Researcher: The target is an HTH-like domain-containing protein from Gammaproteobacteria: MTEQEIYQCIREALAEAPRNQYTSELHLQMIKYADALKHITAKEFCEGVGLRESLGTEFSKMRNLTQRLKAAGLKTDQI

The starting binder is a nanobody: AVQLQASGGGFVQPGGSLRLSCAASGFTFSDYDMGWFRQAPGKEREFVSAISSSGGSTYYADSVKGRFTISRDNSKNTVYLQMNSLRAEDTATYYCAAIDGDYLGSEKFVAYWGQGTQVTVSS

Predicted complex (target, then binder):
Amino acid sequence: MTEQEIYQCIREALAEAPRNQYTSELHLQMIKYADALKHITAKEFCEGVGLRESLGTEFSKMRNLTQRLKAAGLKTDQI
Amino acid sequence: AVQLQASGGGFVQPGGSLRLSCAASGFTFSDYDMGWFRQAPGKEREFVSAISSSGGSTYYADSVKGRFTISRDNSKNTVYLQMNSLRAEDTATYYCAAIDGDYLGSEKFVAYWGQGTQVTVSS
């Protein structure tokens, strides 16, 4: 998938998320695509998806966390 | 009272240009990310562009990237949208928005709306 296709998938997932699950869905999407976006800066990610600048830190955290979650058995293609 | 006054719409031929302005009052403009949304008849309102409160980051829908440029002047409490290479599919009512939330692409996080300005692109 291209980066632009990934960003569109993320936007669609966020649009479908229930209001009370928006932040959880955002974090799951960051984890889902962490490997595909491993070379993207946090600023590029936020601008691509349409997220407030301060969420760049969350992207970095979720990307770093993903390796430990996968080691524990998380299958990111099942998100 | 909060006001967002959009202007600069009009009729233009394909390939033409327009510049929208949105003057804000009644709130601390420099604290808000600002954006533009648009709604064509029979369609849902969609995100067009946004700019961070400092002006340091700009955001564009894929459909307008490379053709539209958002800017802001915090000393004038005004956000702008320069629209170049206009196409028929850009025809819509354009709304400026003050955004207070994490996802600038969703109207769910818009704190204040302007009344809109019509843009019509037709030969």

How does it sit?

Modeller: Every structure and outcome here is a computed prediction, with no experimental test behind it. Numbering runs sequentially along each chain, without an antibody scheme.

The nanobody gathers around the target's G50, L51 and R52 loop. In CDR1, D33 forms a salt bridge with target R52. In CDR2, S52 and S57 hydrogen-bond to target E53, and Y59 lies against the loop and the preceding helix. In CDR3, D102 and L104 pair backbones with the loop, while Y103 and F109 rest on the target's helical Y22.

Researcher: What does L104T do in CDR3?

Modeller: It is predicted to weaken binding. Leucine lies against target G50, L51 and R52, its backbone bonded to G50. Threonine is shorter and more polar, so it may cover the loop poorly, though this candidate has no reliable pose to confirm that.

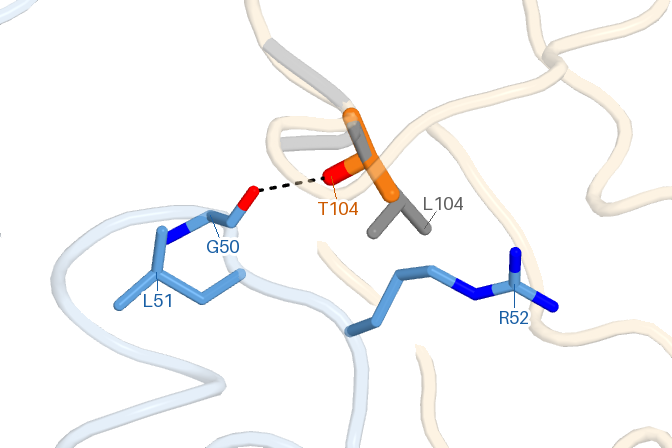
L104T beside target G50, L51 and R52, with the old side chain gray, the new one orange and target residues blue. Each close-up shows one of several predicted models, with close polar atoms joined by dashes; the text follows the consensus of the predictions, so the two can differ.

Researcher: And S52R+Y59W in CDR2?

Modeller: That comes out behind the starting design in the prediction. Binder S52 bonds to target E53, while Y59 covers target C46, E47, G50 and L51 and bonds to the L51 backbone. The new contacts are uncertain, but either larger side chain could crowd this patch.

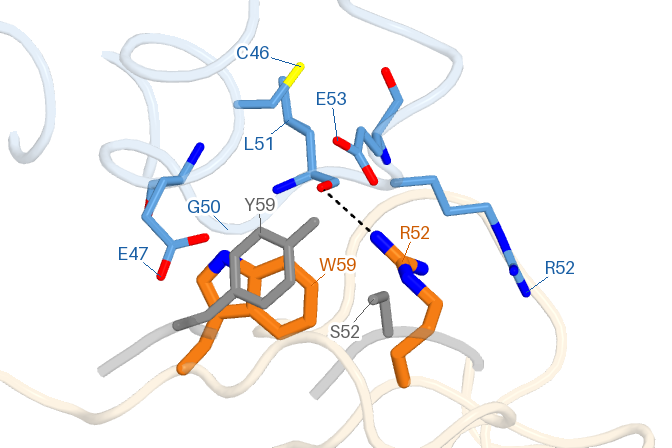
S52R+Y59W near target C46, E47, L51 and E53.

Researcher: What about Y103F in CDR3?

Modeller: It comes out ahead in the prediction and becomes the current lead. Tyrosine touches target R11, Y22, G50 and L51; phenylalanine keeps R11 and Y22 and trades the loop for L14. Losing the hydroxyl may let the ring settle into a more hydrophobic spot.

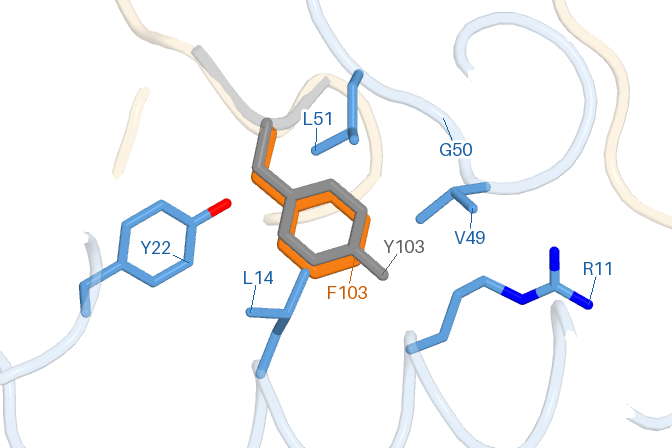
Y103F among target R11, L14, Y22, G50 and L51.

Researcher: Suppose we add D102M+L104H on either side.

Modeller: The candidate is expected to be a much weaker binder. In the current lead, D102 touches target Y22 and L55, L104 touches target L51 and R52, and both bond to the loop's backbone. No dependable pose emerges, and this pair alone cannot tell us which change is responsible.

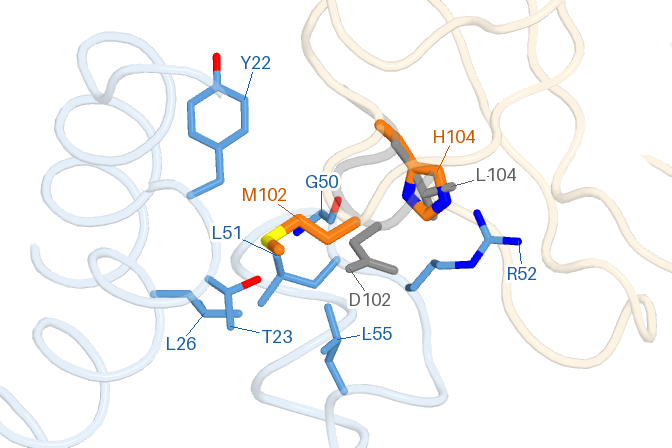
D102M+L104H with target Y22, L51, R52 and L55.

Researcher: How does S57F+T58I fare in CDR2?

Modeller: It is less likely to bind, by the model. Binder S57 rests on target E47 and hydrogen-bonds to E53, whereas binder T58 only grazes E47. Phenylalanine has no hydroxyl for that bond, a plausible cost, although the candidate's placement is unresolved.

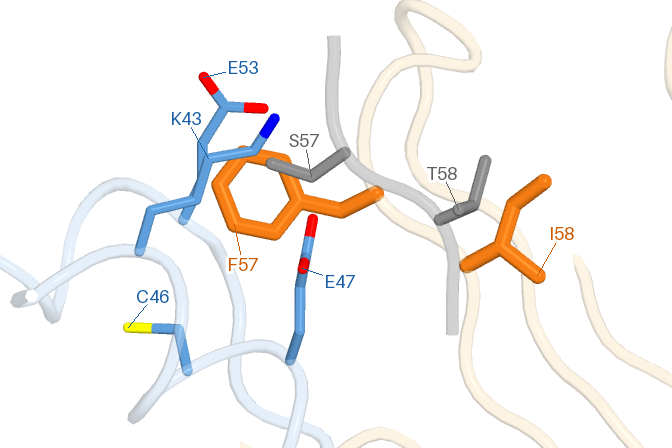
S57F+T58I near target K43, E47 and E53.

Researcher: And G56Y+Y59H, in the same loop?

Modeller: The prediction puts it behind the current lead. Binder G56 bonds through its backbone to target K43, and Y59 bonds to the backbone of target L51 and E53. Histidine may be too short to replace that tyrosine, but there is no trustworthy pose, and G56Y may contribute.

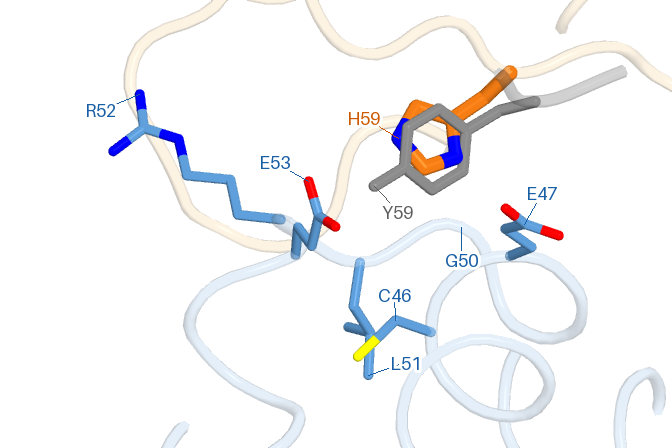
Y59H beside target C46, E47, L51 and E53.

Researcher: What does L104H do alone?

Modeller: It is predicted to weaken binding greatly, with no settled pose. Leucine's fit against target L51 and R52 probably needs an aliphatic side chain, which a polar ring mimics badly. This change could by itself account for the D102M+L104H result.

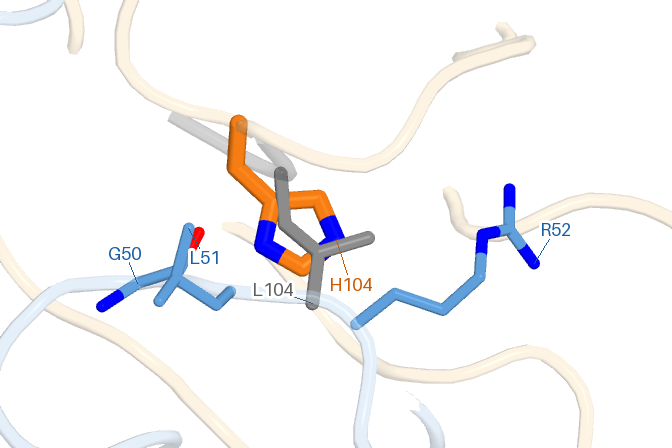
L104H at target G50, L51 and R52.

Researcher: What about D102K+L104T?

Modeller: It comes out far behind in the prediction and cannot be placed with confidence. Threonine is already unfavorable at binder position 104 in the starting design. Lysine at 102, where aspartate touches target Y22 and L55, might add repulsion from target R52.

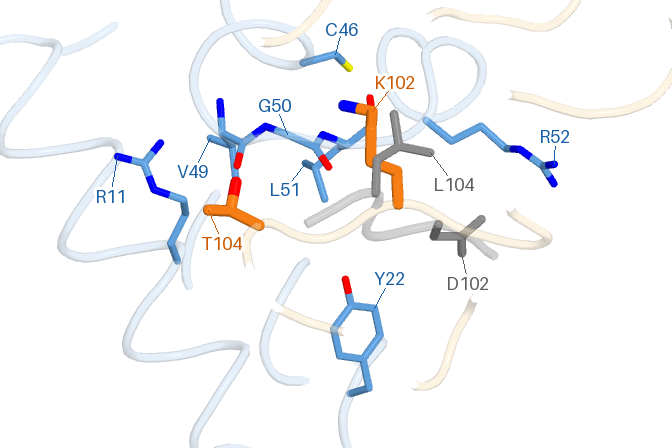
D102K+L104T laid onto the earlier design's pose, near target Y22, G50, L51 and R52.

Researcher: And G56R+G101Y, across CDR2 and CDR3?

Modeller: By the model, this candidate is far less likely to bind. G56 bonds to target K43, and G101 just brushes target R52. The new geometry is unclear, but arginine could repel K43, and replacing either glycine could restrict the shape of its loop.

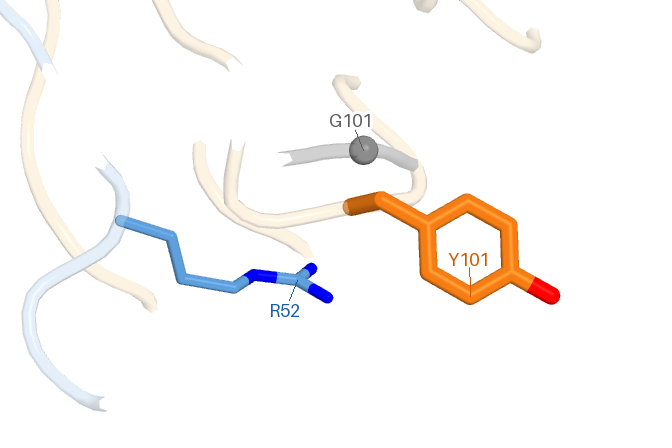
G101Y laid onto the earlier design's pose, beside target R52.

Researcher: How about I99V+F103H in CDR3?

Modeller: A much weaker binder is expected. I99 hardly meets target R52, while F103 nestles against target R11, L14 and Y22. Putting polar histidine on that largely hydrophobic patch is the likelier problem, though no credible pose or single change establishes it.

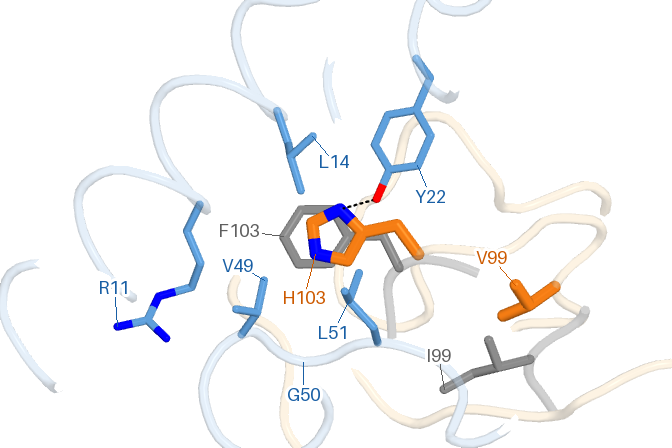
I99V+F103H with target R11, L14 and Y22.

Researcher: What happens with D33Q+S57R, in CDR1 and CDR2?

Modeller: The pair is predicted to weaken binding sharply. Glutamine lacks the charge behind D33's salt bridge to target R52, and arginine replaces the small hydroxyl donor to target E53. Although arginine complements E53 in charge, it may not fit; its position remains uncertain.

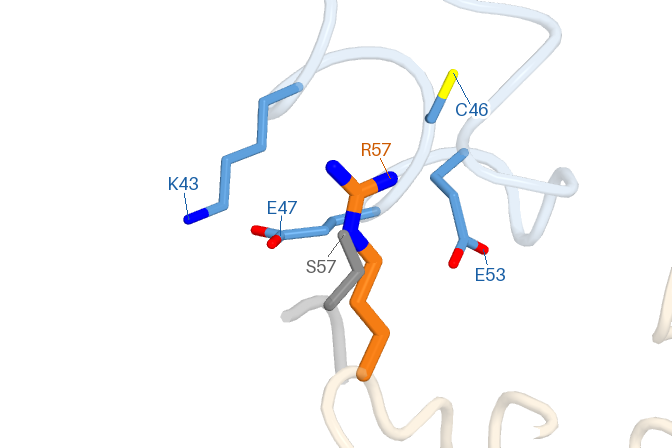
S57R near target K43, C46, E47 and E53.

Researcher: And D102M+G105Y in CDR3?

Modeller: This is expected to be a stronger binder, and both changes join Y103F in the current lead. M102 keeps the backbone bond to target R52 and the contacts with Y22 and L55, and adds T23. Where G105 only skims target G50, Y105 lies against G50 and R11. Binder F103 loses touch with target Y22, but the added nonpolar surface may outweigh that. Neither change can take sole credit.

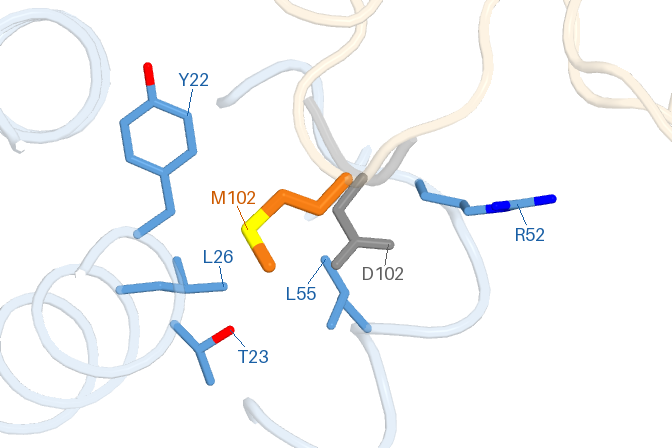
D102M among target Y22, T23, L26, R52 and L55.

Researcher: What does F103M+L104I do between those positions?

Modeller: It is predicted to strengthen binding, so the current lead takes both changes. F103 by now touches target R11 and G50, whereas M103 reaches target L14 and Y22. I104 keeps leucine's backbone bond to target G50 and its contacts with L51 and R52, and also presses on G50. Flexible methionine may fit better between its new neighbors, while isoleucine preserves the aliphatic cover.

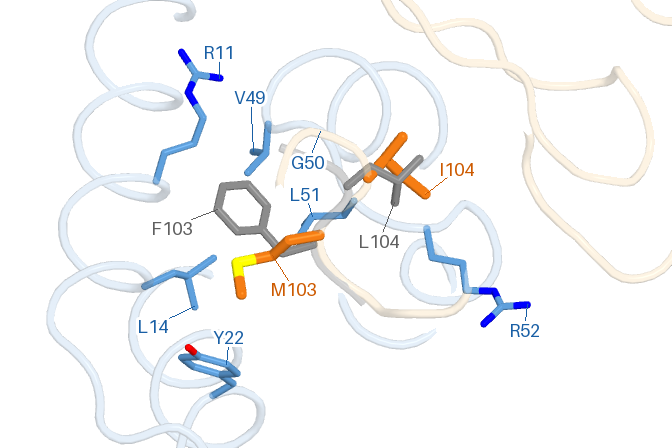
F103M+L104I with target R11, L14, Y22, G50, L51 and R52.

Researcher: And I104H in this setting?

Modeller: It falls far behind in the prediction. Histidine still bonds to and touches target G50, but no longer covers L51 and R52. Binder D33, I99 and G101 gain interactions with target R52, while CDR2 loses S52's packing and S54's hydrogen bond at target E53, plus G56's bond to target K43. The disturbance seems to spread across the interface.

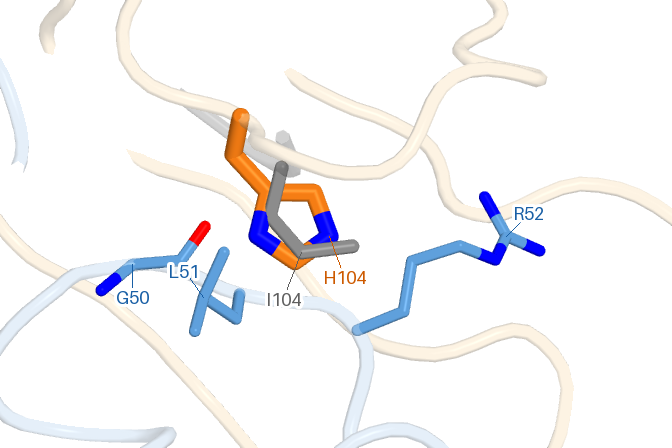
I104H beside target G50, L51 and R52.

Researcher: What about M102D+M103Y, restoring the starting residues?

Modeller: That is much less likely to bind, by the model. In the current lead, M102 spans target Y22, L26 and L55; aspartate retains only L55 and the backbone bond to R52. Y103 touches target R11, Y22 and G50 but misses L14. The target's leucines appear to prefer nonpolar partners.

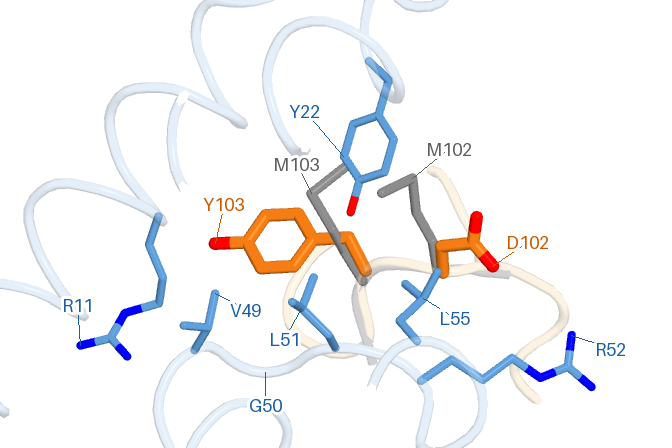
M102D+M103Y near target R11, Y22, G50, R52 and L55.

Researcher: How does G56Y+T58I do in CDR2?

Modeller: It is expected to be a weaker binder. Both positions keep their backbone bonds, to target K43 and E47 respectively, so the local contacts do not explain it. Elsewhere, binder S57 and Y105 gain hydrogen bonds, but D33 loses its salt bridge to target R52, which may matter more.

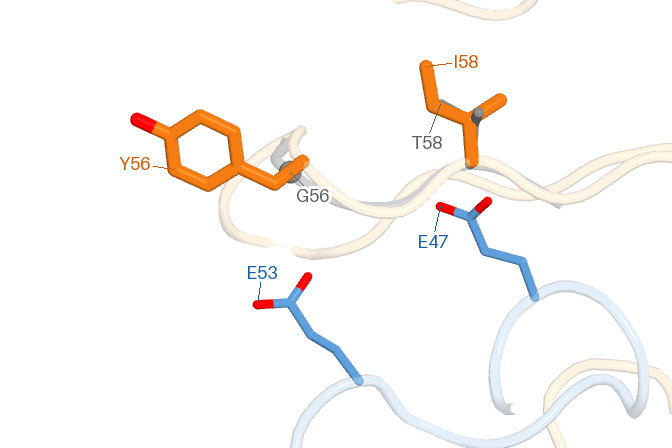
G56Y+T58I with target E47 and E53.

Researcher: And the smaller side chains of S52A+S57G?

Modeller: They are predicted to weaken binding substantially, leaving no convincing pose. Both binder serines hydrogen-bond to target E53, and S57 also rests on target E47. Since no bulk is added, the result suggests that one or both hydroxyls matter.

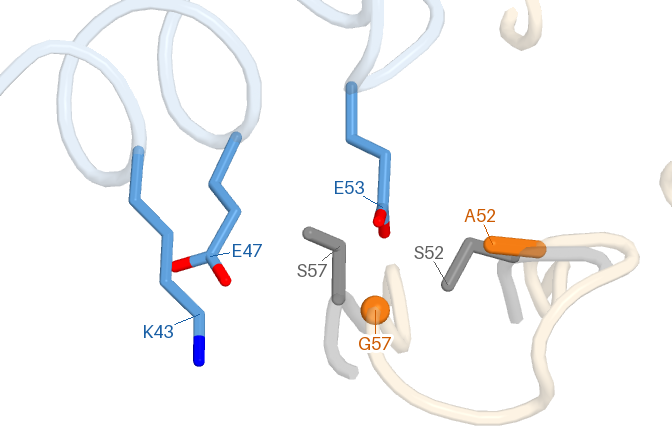
S52A+S57G near target K43, E47 and E53.

Researcher: What about S57R+M103H?

Modeller: It comes out well behind in the prediction, its contacts undetermined. The binder gives up a serine that bonds to target E53 and a methionine that covers target L14 and Y22. Both new residues appear in earlier unfavorable pairs, but neither is assessed alone.

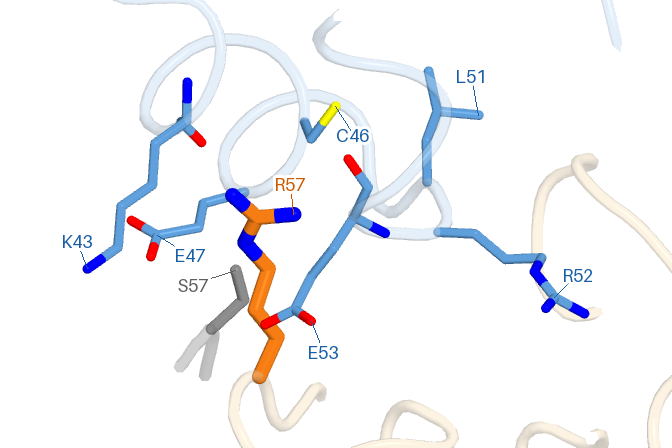
S57R beside target K43, E47, R52 and E53.

Researcher: Which design is best overall?

Modeller: The current lead, which carries D102M+Y103M+L104I+G105Y. It comes out far ahead of the start in the prediction, with moderate confidence in its modelled interface.

Its sequence is: AVQLQASGGGFVQPGGSLRLSCAASGFTFSDYDMGWFRQAPGKEREFVSAISSSGGSTYYADSVKGRFTISRDNSKNTVYLQMNSLRAEDTATYYCAAIDGMMIYSEKFVAYWGQGTQVTVSS

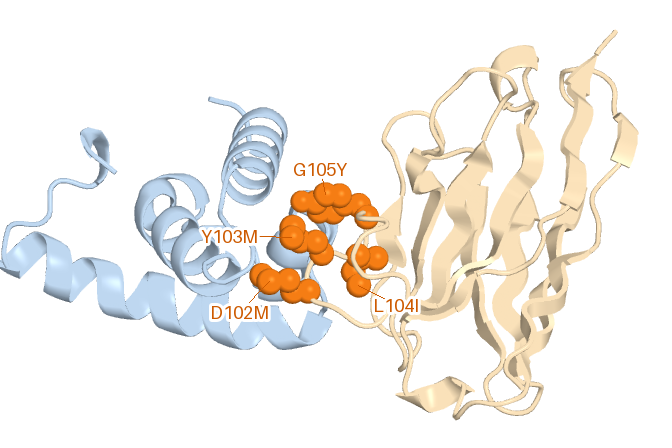
The final complex, with the target pale blue, the binder pale orange and side chains that differ from the start as orange spheres.

Researcher: What does this target want from a binder?

Modeller: The predictions favor a hydrophobic CDR3 stretch whose backbone pairs with target G50 and R52. Methionines at binder 102 and 103 suit the patch formed by target L14, Y22, L26 and L55. Binder 104 favors aliphatic leucine or isoleucine over the target loop, and tyrosine at 105 covers target R11 and G50. Binder K108 and F109 also engage target Y22.

Around that core, they favor keeping the polar anchors: acidic D33 and D100 for target R52, and small hydroxyl side chains at binder 52, 54 and 57 for target E53. Binder Y59 supplies both an aromatic surface and hydrogen bonds to the target's backbone.

The clearest things to avoid are histidine and threonine at binder 104. Paired changes also argue, less directly, against charge at 102, polar rings at 103, bulky replacements in CDR2, and giving up the partners of target R52 and E53.